# Designing a minibinder against a Streptomyces DsbA family protein

The target is a DsbA family protein from Streptomyces.

Target sequence: MDNTTDSGTALPRVTLDVWCELQCPDCHRAQGDLTALHERYGDALEIRLRHFPLEKHKHAYAAAQAFEEAYAQGKGAPYARAVLGRTAELGERGEELLVEVARELGLDADELETALIDGRHLLVVDADQAEGKAIGVTGTPTYVIDGQRLDGGKSQEGLRERIEEIADRLLGR

Starting binder sequence: MYSEEEIERVVRIFKELVELIREARLRGDYALAAELKAIALALLAEYGISYRRDMGYDRGYYSSQ

Here is the predicted structure of the unmutated complex.
């Protein structure tokens, strides 16, 4: 019997920020780990996509905005997964692909195209990028959990396990 | 260090900037939109405002399925 825990008090949620962009092949490879983390922890681990479009990826900035519109329409993670599976095609087709993916997912693709034009999601992308730079993010993916920054852009080896160790400690597991 | 009242006022100004940026972009004035965006980002940085929290973007990757 654990006498140190209040009866009926909900345990705190843990946040994992993932600094990412949708033209990045390393972020595509990270999707499997994110899925596994979500399956293991459910609502106890809130995974948040933080935008960090890399300058070398011409369409990452637009893709981040398209993701936010897809999220607003109810299909954030499916949209990100679909675009990340086609990063070479995104590099060649740009916004045409972003709108096509929205249509394939049954989203309002015309509204998503309008969102890219009117810039309604510009500032959340810029704000994420500025915050990422301020905390030392230099590449994608970069994970932040419990104030600890884990760089995944050069190697994914052991990163999921380290995230799990931190999450388990914070959740009392 | 800024009071809660000062932060609330700056958030209201920021929301007006967001609309001005959108309006400038819709009429093709991208130079003005870029200048307004720089001002908005400077306000976020100076006052420690969290865009995601204050503009309704503070939400989980998987929570919109």
């Amino acid at each position: 019997m654990d006498n140190t825990t209040d009866s009926g008090t909900a345990l705190p949620r843990v946040t994992l920020d993932v600094w990412c962009e949708l033209q990045c092949p390393d972020c595509h490879r990270a999707q499997g780990d994110l899925t596994a983390l979500h399956e293991r922890y459910g609502d106890a681990l809130e995974i948040r996509l933080r935008h960090f479009p890399l300058e070398k990826h011409k369409h990452a900035y637009a893709a981040a905005q398209a993701f936010e519109e897809a999220y607003a329409q109810g299909k954030g993670a499916p949209y990100a997964r679909a675009v990340l599976g086609r990063t070479a095609e995104l590099g060649e087709r740009g916004e045409e692909l972003l709108v096509e993916v929205a249509r394939e997912l049954g989203l309002d693709a015309d509204e998503l195209e309008t969102a890219l034009i009117d810039g309604r999601h510009l500032l959340v992308v810029d704000a994420d990028q500025a915050e990422g730079k301020a905390i030392g993010v230099t590449g994608t993916p970069t994970y932040v959990i419990d104030g600890q920054r884990l760089d995944g852009g050069k190697s994914q080896e052991g990163l999921r396990e380290r995230i799990e160790e931190i999450a388990d400690r914070l959740l009392g597991r | 260090m800024y009071s809660e009242e000062e932060i609330e006022r700056v958030v209201r100004i920021f929301k007006e900037l967001v609309e001005l940026i959108r309006e400038a972009r819709l009429r093709g004035d991208y130079a003005l939109a870029a200048e307004l965006k720089a001002i908005a980002l400077a306000l976020l940085a100076e006052y420690g405002i969290s865009y995601r929290r204050d503009m309704g973007y503070d939400r989980g990757y998987y929570s919109s399925q």

All structures and binding effects here are inferred by computation, not observed in experiments.

## Trial 1

There is reason to expect that two binder replacements, K to R at position 37 and Y to F at position 62, make binding much stronger. In helix 2, R37 keeps the salt bridge to target D126 but drops a hydrogen bond to target Y61. In the C-terminal loop, F62 gives up hydrogen bonds to the target backbone and adds target L34 to its packing against H38, I47 and A77. Phenylalanine may suit this largely nonpolar patch, though neither replacement is isolated. Both enter the template, the best design so far.

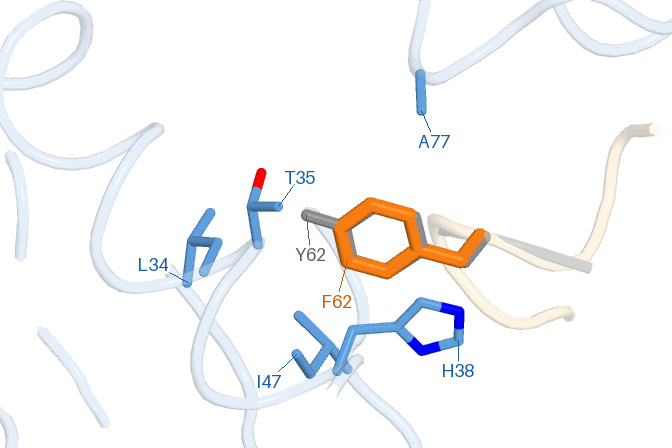
Y (gray) to F (orange) at position 62, with target L34, H38, I47 and A77 in blue. Dashes in these pictures mark polar contacts in a single prediction; some don't hold up in repeat predictions, and the text doesn't count them.

## Trial 2

The variant with I to V at position 21, S to N at position 50 and S to Q at position 64 is predicted to engage the target more strongly than the template does. V21 still meets target L123, and position 50 still has no lasting contact. The longer Q64 hydrogen-bonds to the backbone of target Y71 as well as G76, one possible source of the gain. All three are carried forward.

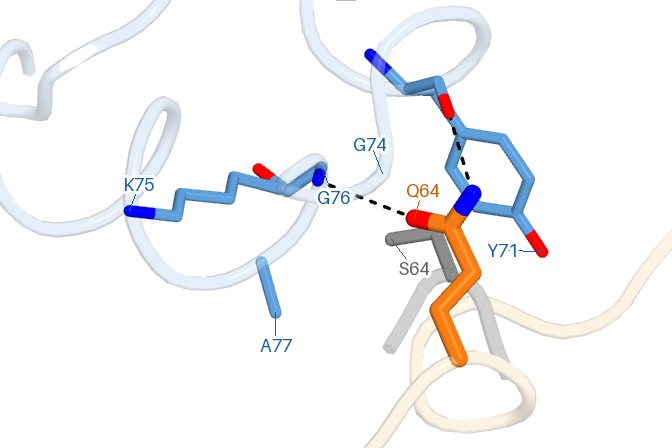
S to Q at position 64, beside target Y71, G74 and G76.

## Trial 3

With L to F at position 44, R to Y at position 52 and Q to V at position 65, modelled binding gets worse. Contacts at positions 44 and 65 change little. In helix 3, R52 forms salt bridges to target E68 and D128, which neutral tyrosine cannot replace. That loss is the likeliest cause, and the template stands.

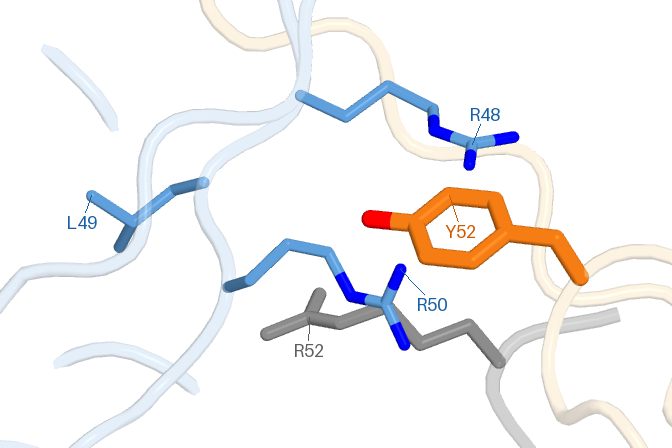
R to Y at position 52 near target R48 and R50, with the old binder overlaid on the new pose.

## Trial 4

The variant with V to W at position 21 and R to M at position 37 shows poorer predicted binding. W21 reaches beyond target L123 to L122 and D126, but M37 loses the salt bridge to D126. Binder R25 takes up that bridge, while it and L26 leave target D118. The added packing apparently fails to pay for this rearrangement, and neither replacement is kept.

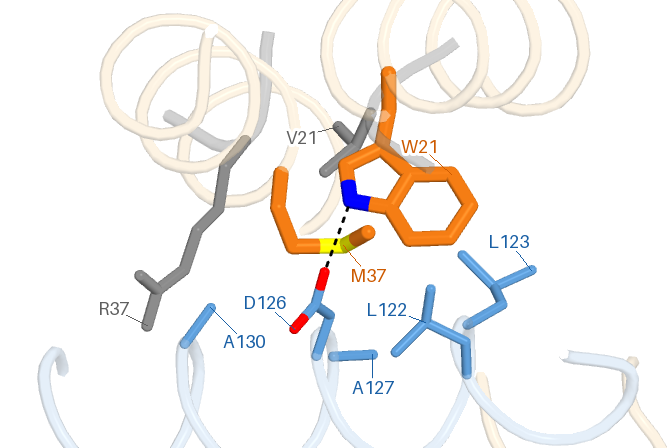
V to W at position 21 and R to M at position 37 near target L123 and D126, with the old binder overlaid on the new pose.

## Trial 5

Together, L to F at position 41, F to W at position 62 and Q to S at position 64 are predicted to strongly disfavor complex formation. F41 adds contact with target A130, W62 trades target L34 for T35, and S64 loses the hydrogen bond to the backbone of target Y71. The larger rings may fit poorly, but their effects cannot be separated. The template is unchanged.

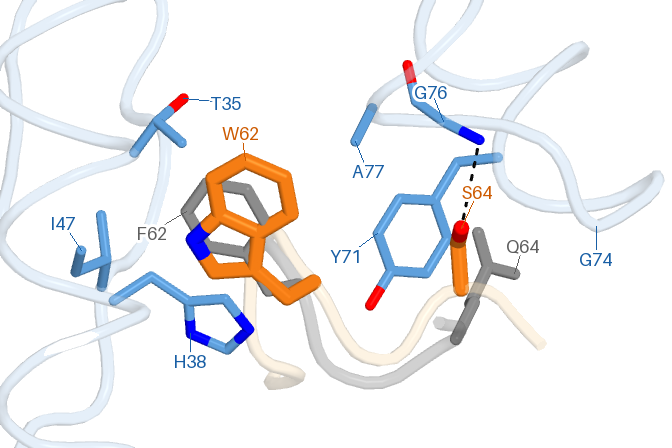
F to W at position 62 and Q to S at position 64, with target H38, I47 and Y71.

## Trial 6

A to E at position 45 is expected to make binding neither stronger nor weaker. This helix 2 alanine has no stable target contact, and glutamate only grazes target A130, suggesting a peripheral position. The template keeps alanine.

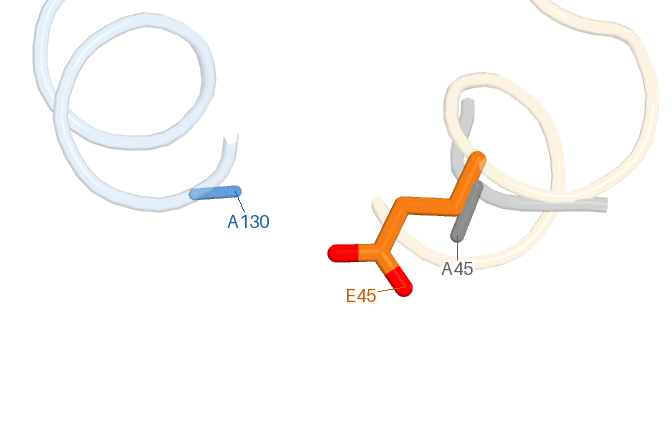
A to E at position 45, near target A130.

## Trial 7

The variant with F to V at position 14 is computed to engage the target more strongly than the template does. F14, in helix 1, rests against target L123, whereas valine makes no lasting contact. Binder R37 and A40 now meet L123 as V21 leaves it, and binder R25 gains target L122. Removing bulk may let the helices settle more favorably. V14 joins the template.

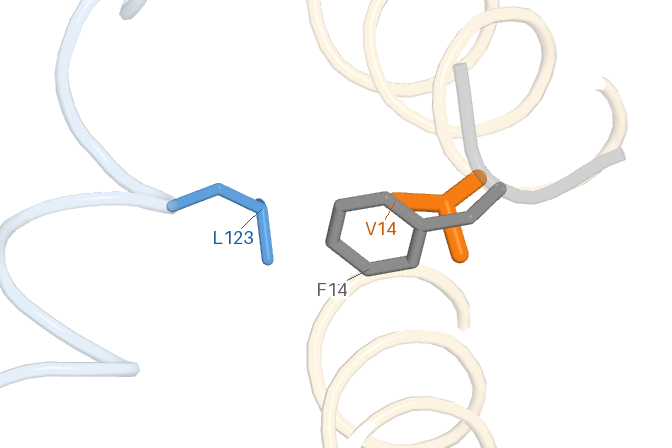
F to V at position 14, with target L123.

## Trial 8

When it comes to Q to N at position 64, predicted binding stays about where it was. The shorter amide loses glutamine's hydrogen bonds to the backbone of target Y71 and G76. These bonds therefore seem dispensable, which cautions against crediting Q64 for trial 2. The template stands.

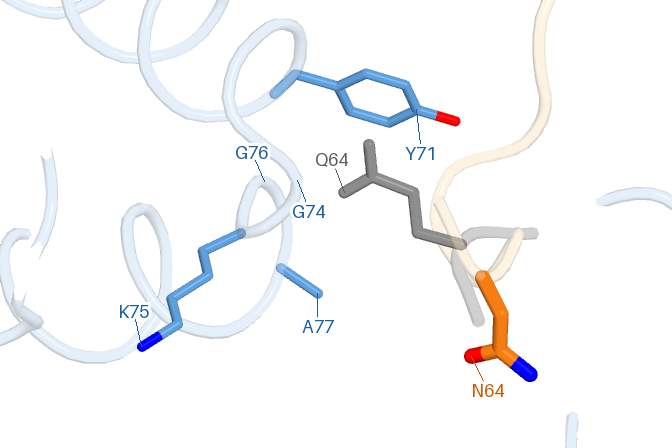
Q to N at position 64, near target Y71 and G76.

## Trial 9

The variant with Y to V at position 51 and R to I at position 52 shows poorer modelled binding. Y51 covers target L123, V124 and A127, while valine reaches only V124. I52 forfeits the salt bridges to target E68 and D128, echoing trial 3. Either loss could matter, as could placing two β-branched residues in a helix. Both are discarded.

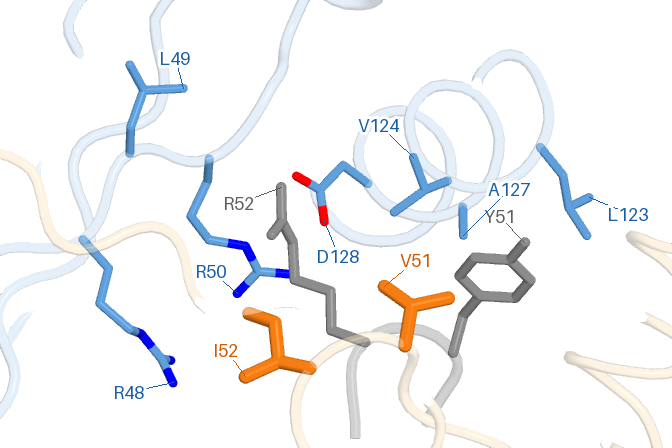
Y to V at position 51 and R to I at position 52, with target R50, V124 and D128.

## Trial 10

R to K at position 22 is predicted to leave complex formation essentially unaffected. Lysine loses the salt bridge to target D118 but still lies against it and also meets target R120. This helix 1 bridge appears to add little. The template retains arginine.

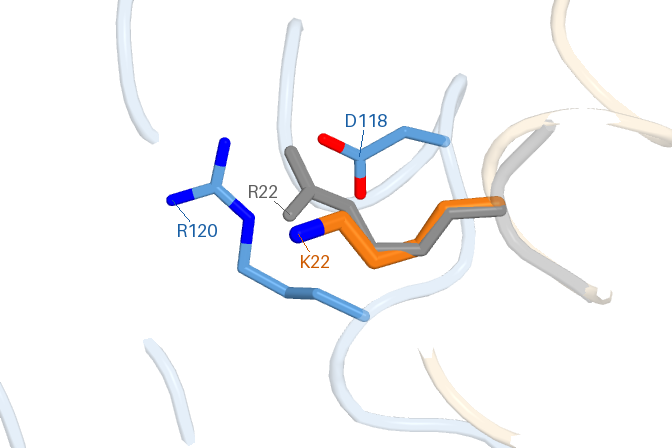
R to K at position 22, beside target D118 and R120.

## Trial 11

There is reason to expect that S to G at position 63 neither strengthens nor weakens binding. Without the hydroxyl, the hydrogen bond to target Y71 disappears. Such loop bonds compete with water, which may explain the indifference. Serine stays.

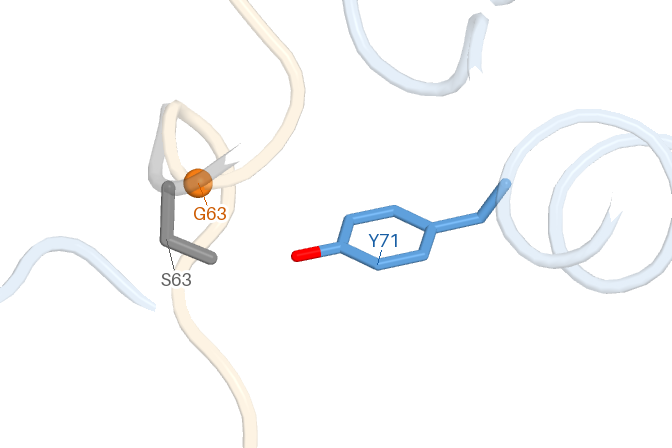
S to G at position 63, beside target Y71.

## Trial 12

The variant with R to V at position 25 is predicted to engage the target about as strongly as the template does. Arginine hydrogen-bonds to the backbone of target L116 and I117 and lies against D118 and L122, while valine retains only D118. The contacts do not explain why so much loss is tolerated. R25 remains.

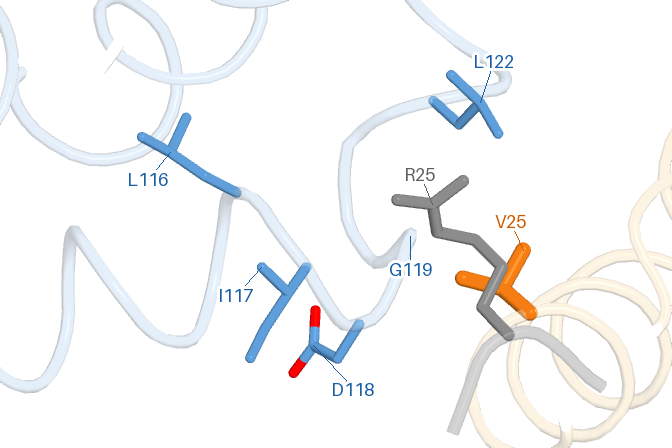
R to V at position 25, with target L116, I117 and D118.

## Trial 13

With R to Y at position 25, F to W at position 62 and Q to S at position 64, computed binding gets worse. Positions 25 and 64 lose their hydrogen bonds to the target backbone, losses tolerated in earlier trials. W62 adds contacts with target T35 and A77, yet appears in a second weakened variant. Tryptophan may be too bulky here, although it is not isolated. None is kept.

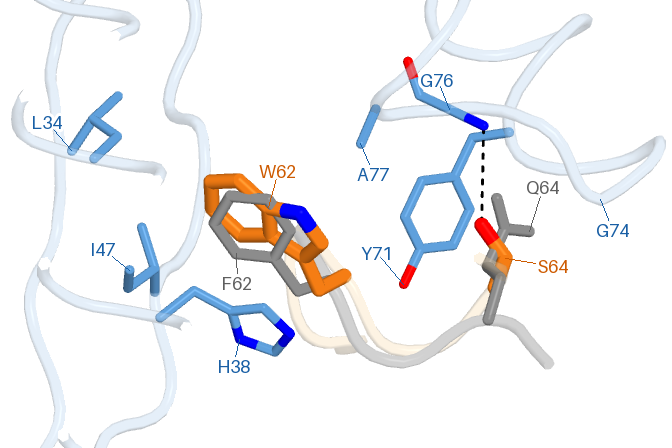
F to W at position 62 and Q to S at position 64, with target L34, H38 and G74.

## Trial 14

The variant with Y to F at position 51 and Q to A at position 64 shows essentially unchanged predicted binding. F51 covers target L123, V124 and A127 just as tyrosine does, suggesting that the ring suffices without its hydroxyl. A64 loses glutamine's contacts at no evident cost. The template stands.

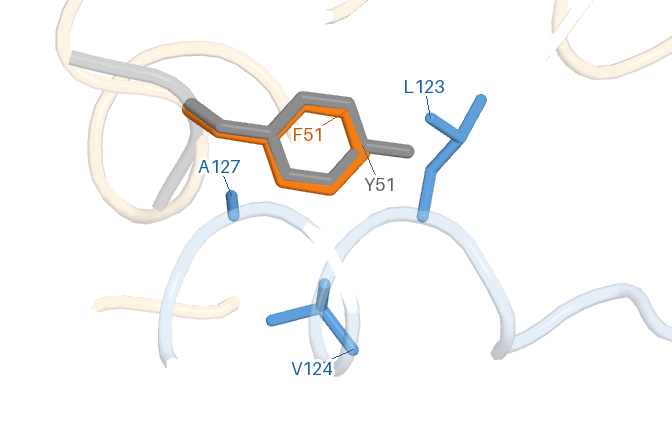
Y to F at position 51, with target L123, V124 and A127.

## Trial 15

Combining R to P at position 25, L to A at position 26 and L to V at position 44 is predicted to strongly disfavor complex formation. P25 loses the hydrogen bonds to target L116 and I117, A26 leaves target D118, and V44 loses a marginal contact with target A127. Binder R37 also loses its bridge to target D126. Since valine is tolerated at position 25, distortion of helix 1 by proline is a plausible contributor. All three are dropped.

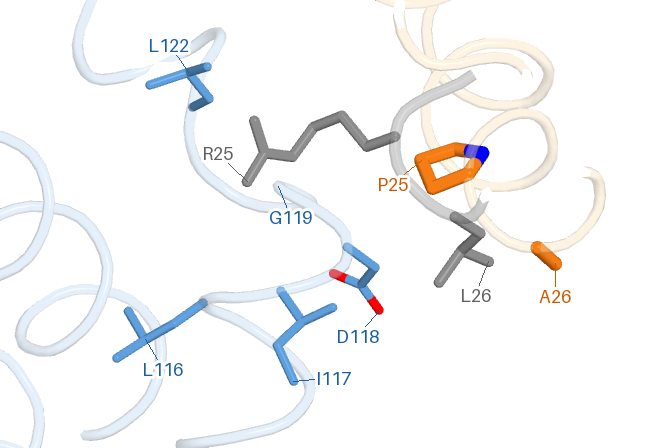
R to P at position 25 and L to A at position 26, near target I117 and D118.

## Trial 16

R to K at position 37, N to E at position 50 and Q to S at position 64 are together expected to make binding much weaker. K37 keeps the bridge to target D126, while S64 loses glutamine's hydrogen bonds. Position 50, previously without a stable partner, now brushes target E131, so repulsion between like charges may contribute. The template is unchanged.

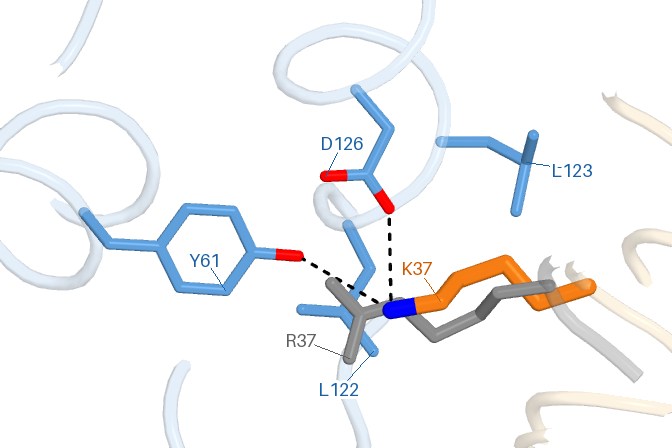
R to K at position 37, with target Y61, L122, L123 and D126.

## Trial 17

The variant with only Q to S at position 64 is predicted to engage the target about as strongly as the template does. Serine hydrogen-bonds to the target backbone at G74 and K75, besides glutamine's partners Y71 and G76. The setbacks in trials 5, 13 and 16 therefore probably depend on the accompanying replacements. Q64 stays.

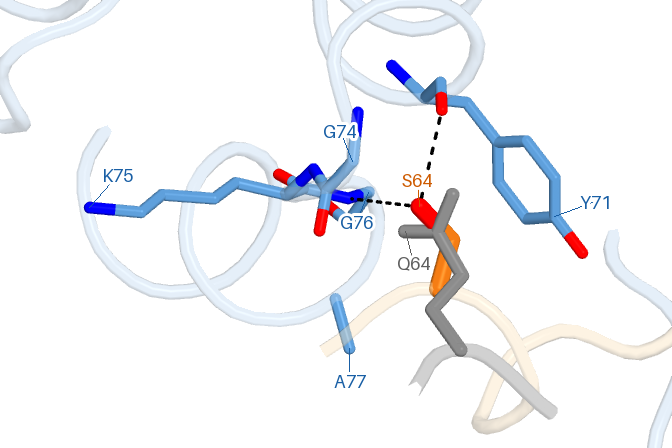
Q to S at position 64, with target Y71, G74, K75 and G76.

## Trial 18

When it comes to R to K at position 37 with Q to S at position 64, modelled binding gets worse. Serine, here still bonded to target G76, is neutral alone, which implicates lysine. K37 keeps the bridge to target D126 and adds a hydrogen bond to target Y61, so its own contacts do not explain the decline. The steeper fall in trial 16 suggests an additional cost from E50. Neither replacement is kept.

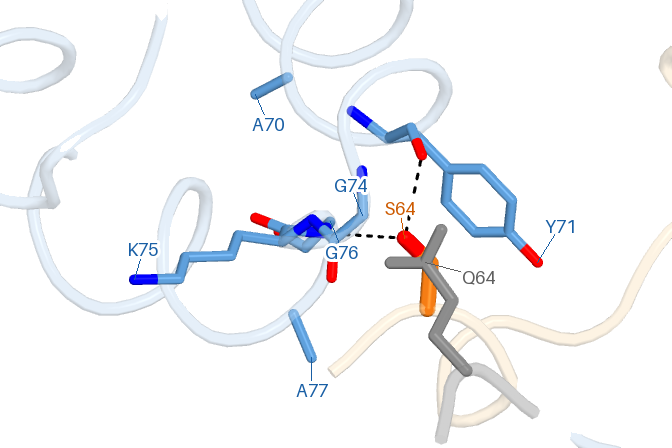
Q to S at position 64, near target A70, Y71 and G76.

## The overall best design

The template from trial 7 is the overall best, with far better predicted binding than the start. It carries V14, V21, R37, N50, F62 and Q64.

Final binder sequence: MYSEEEIERVVRIVKELVELVREARLRGDYALAAELRAIALALLAEYGINYRRDMGYDRGYFSQQ

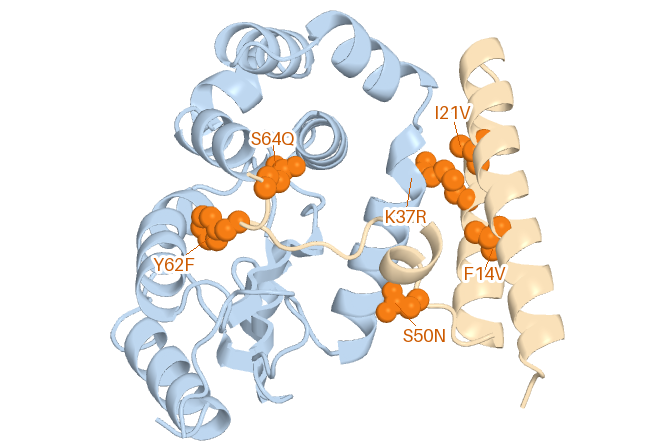
The final complex, with the target pale blue, the binder pale orange and side chains that differ from the start as orange spheres.

## What this target wants from a binder

The predictions favor arginine at binder position 37, facing target D126, and a small side chain such as valine at position 14. Combined replacements also point to arginine at 52 for target E68 and D128, an aromatic ring at 51 over target L123, V124 and A127, and phenylalanine at 62 against target L34, H38 and I47.

Binder residues 57 to 61 contribute to the modelled interface but are never varied. Y57 meets target H121, D58 and R59 pair with target R48 and E68 respectively, and binder Y61 sits among target I47, L49 and F67.

Positions 22, 25, 45, 63 and 64 tolerate the single replacements tried, even when polar contacts vanish. The predictions disfavor lysine at 37 and, less certainly because other replacements accompany them, methionine at 37, uncharged residues at 52, tryptophan at 21 or 62, glutamate at 50 and proline at 25.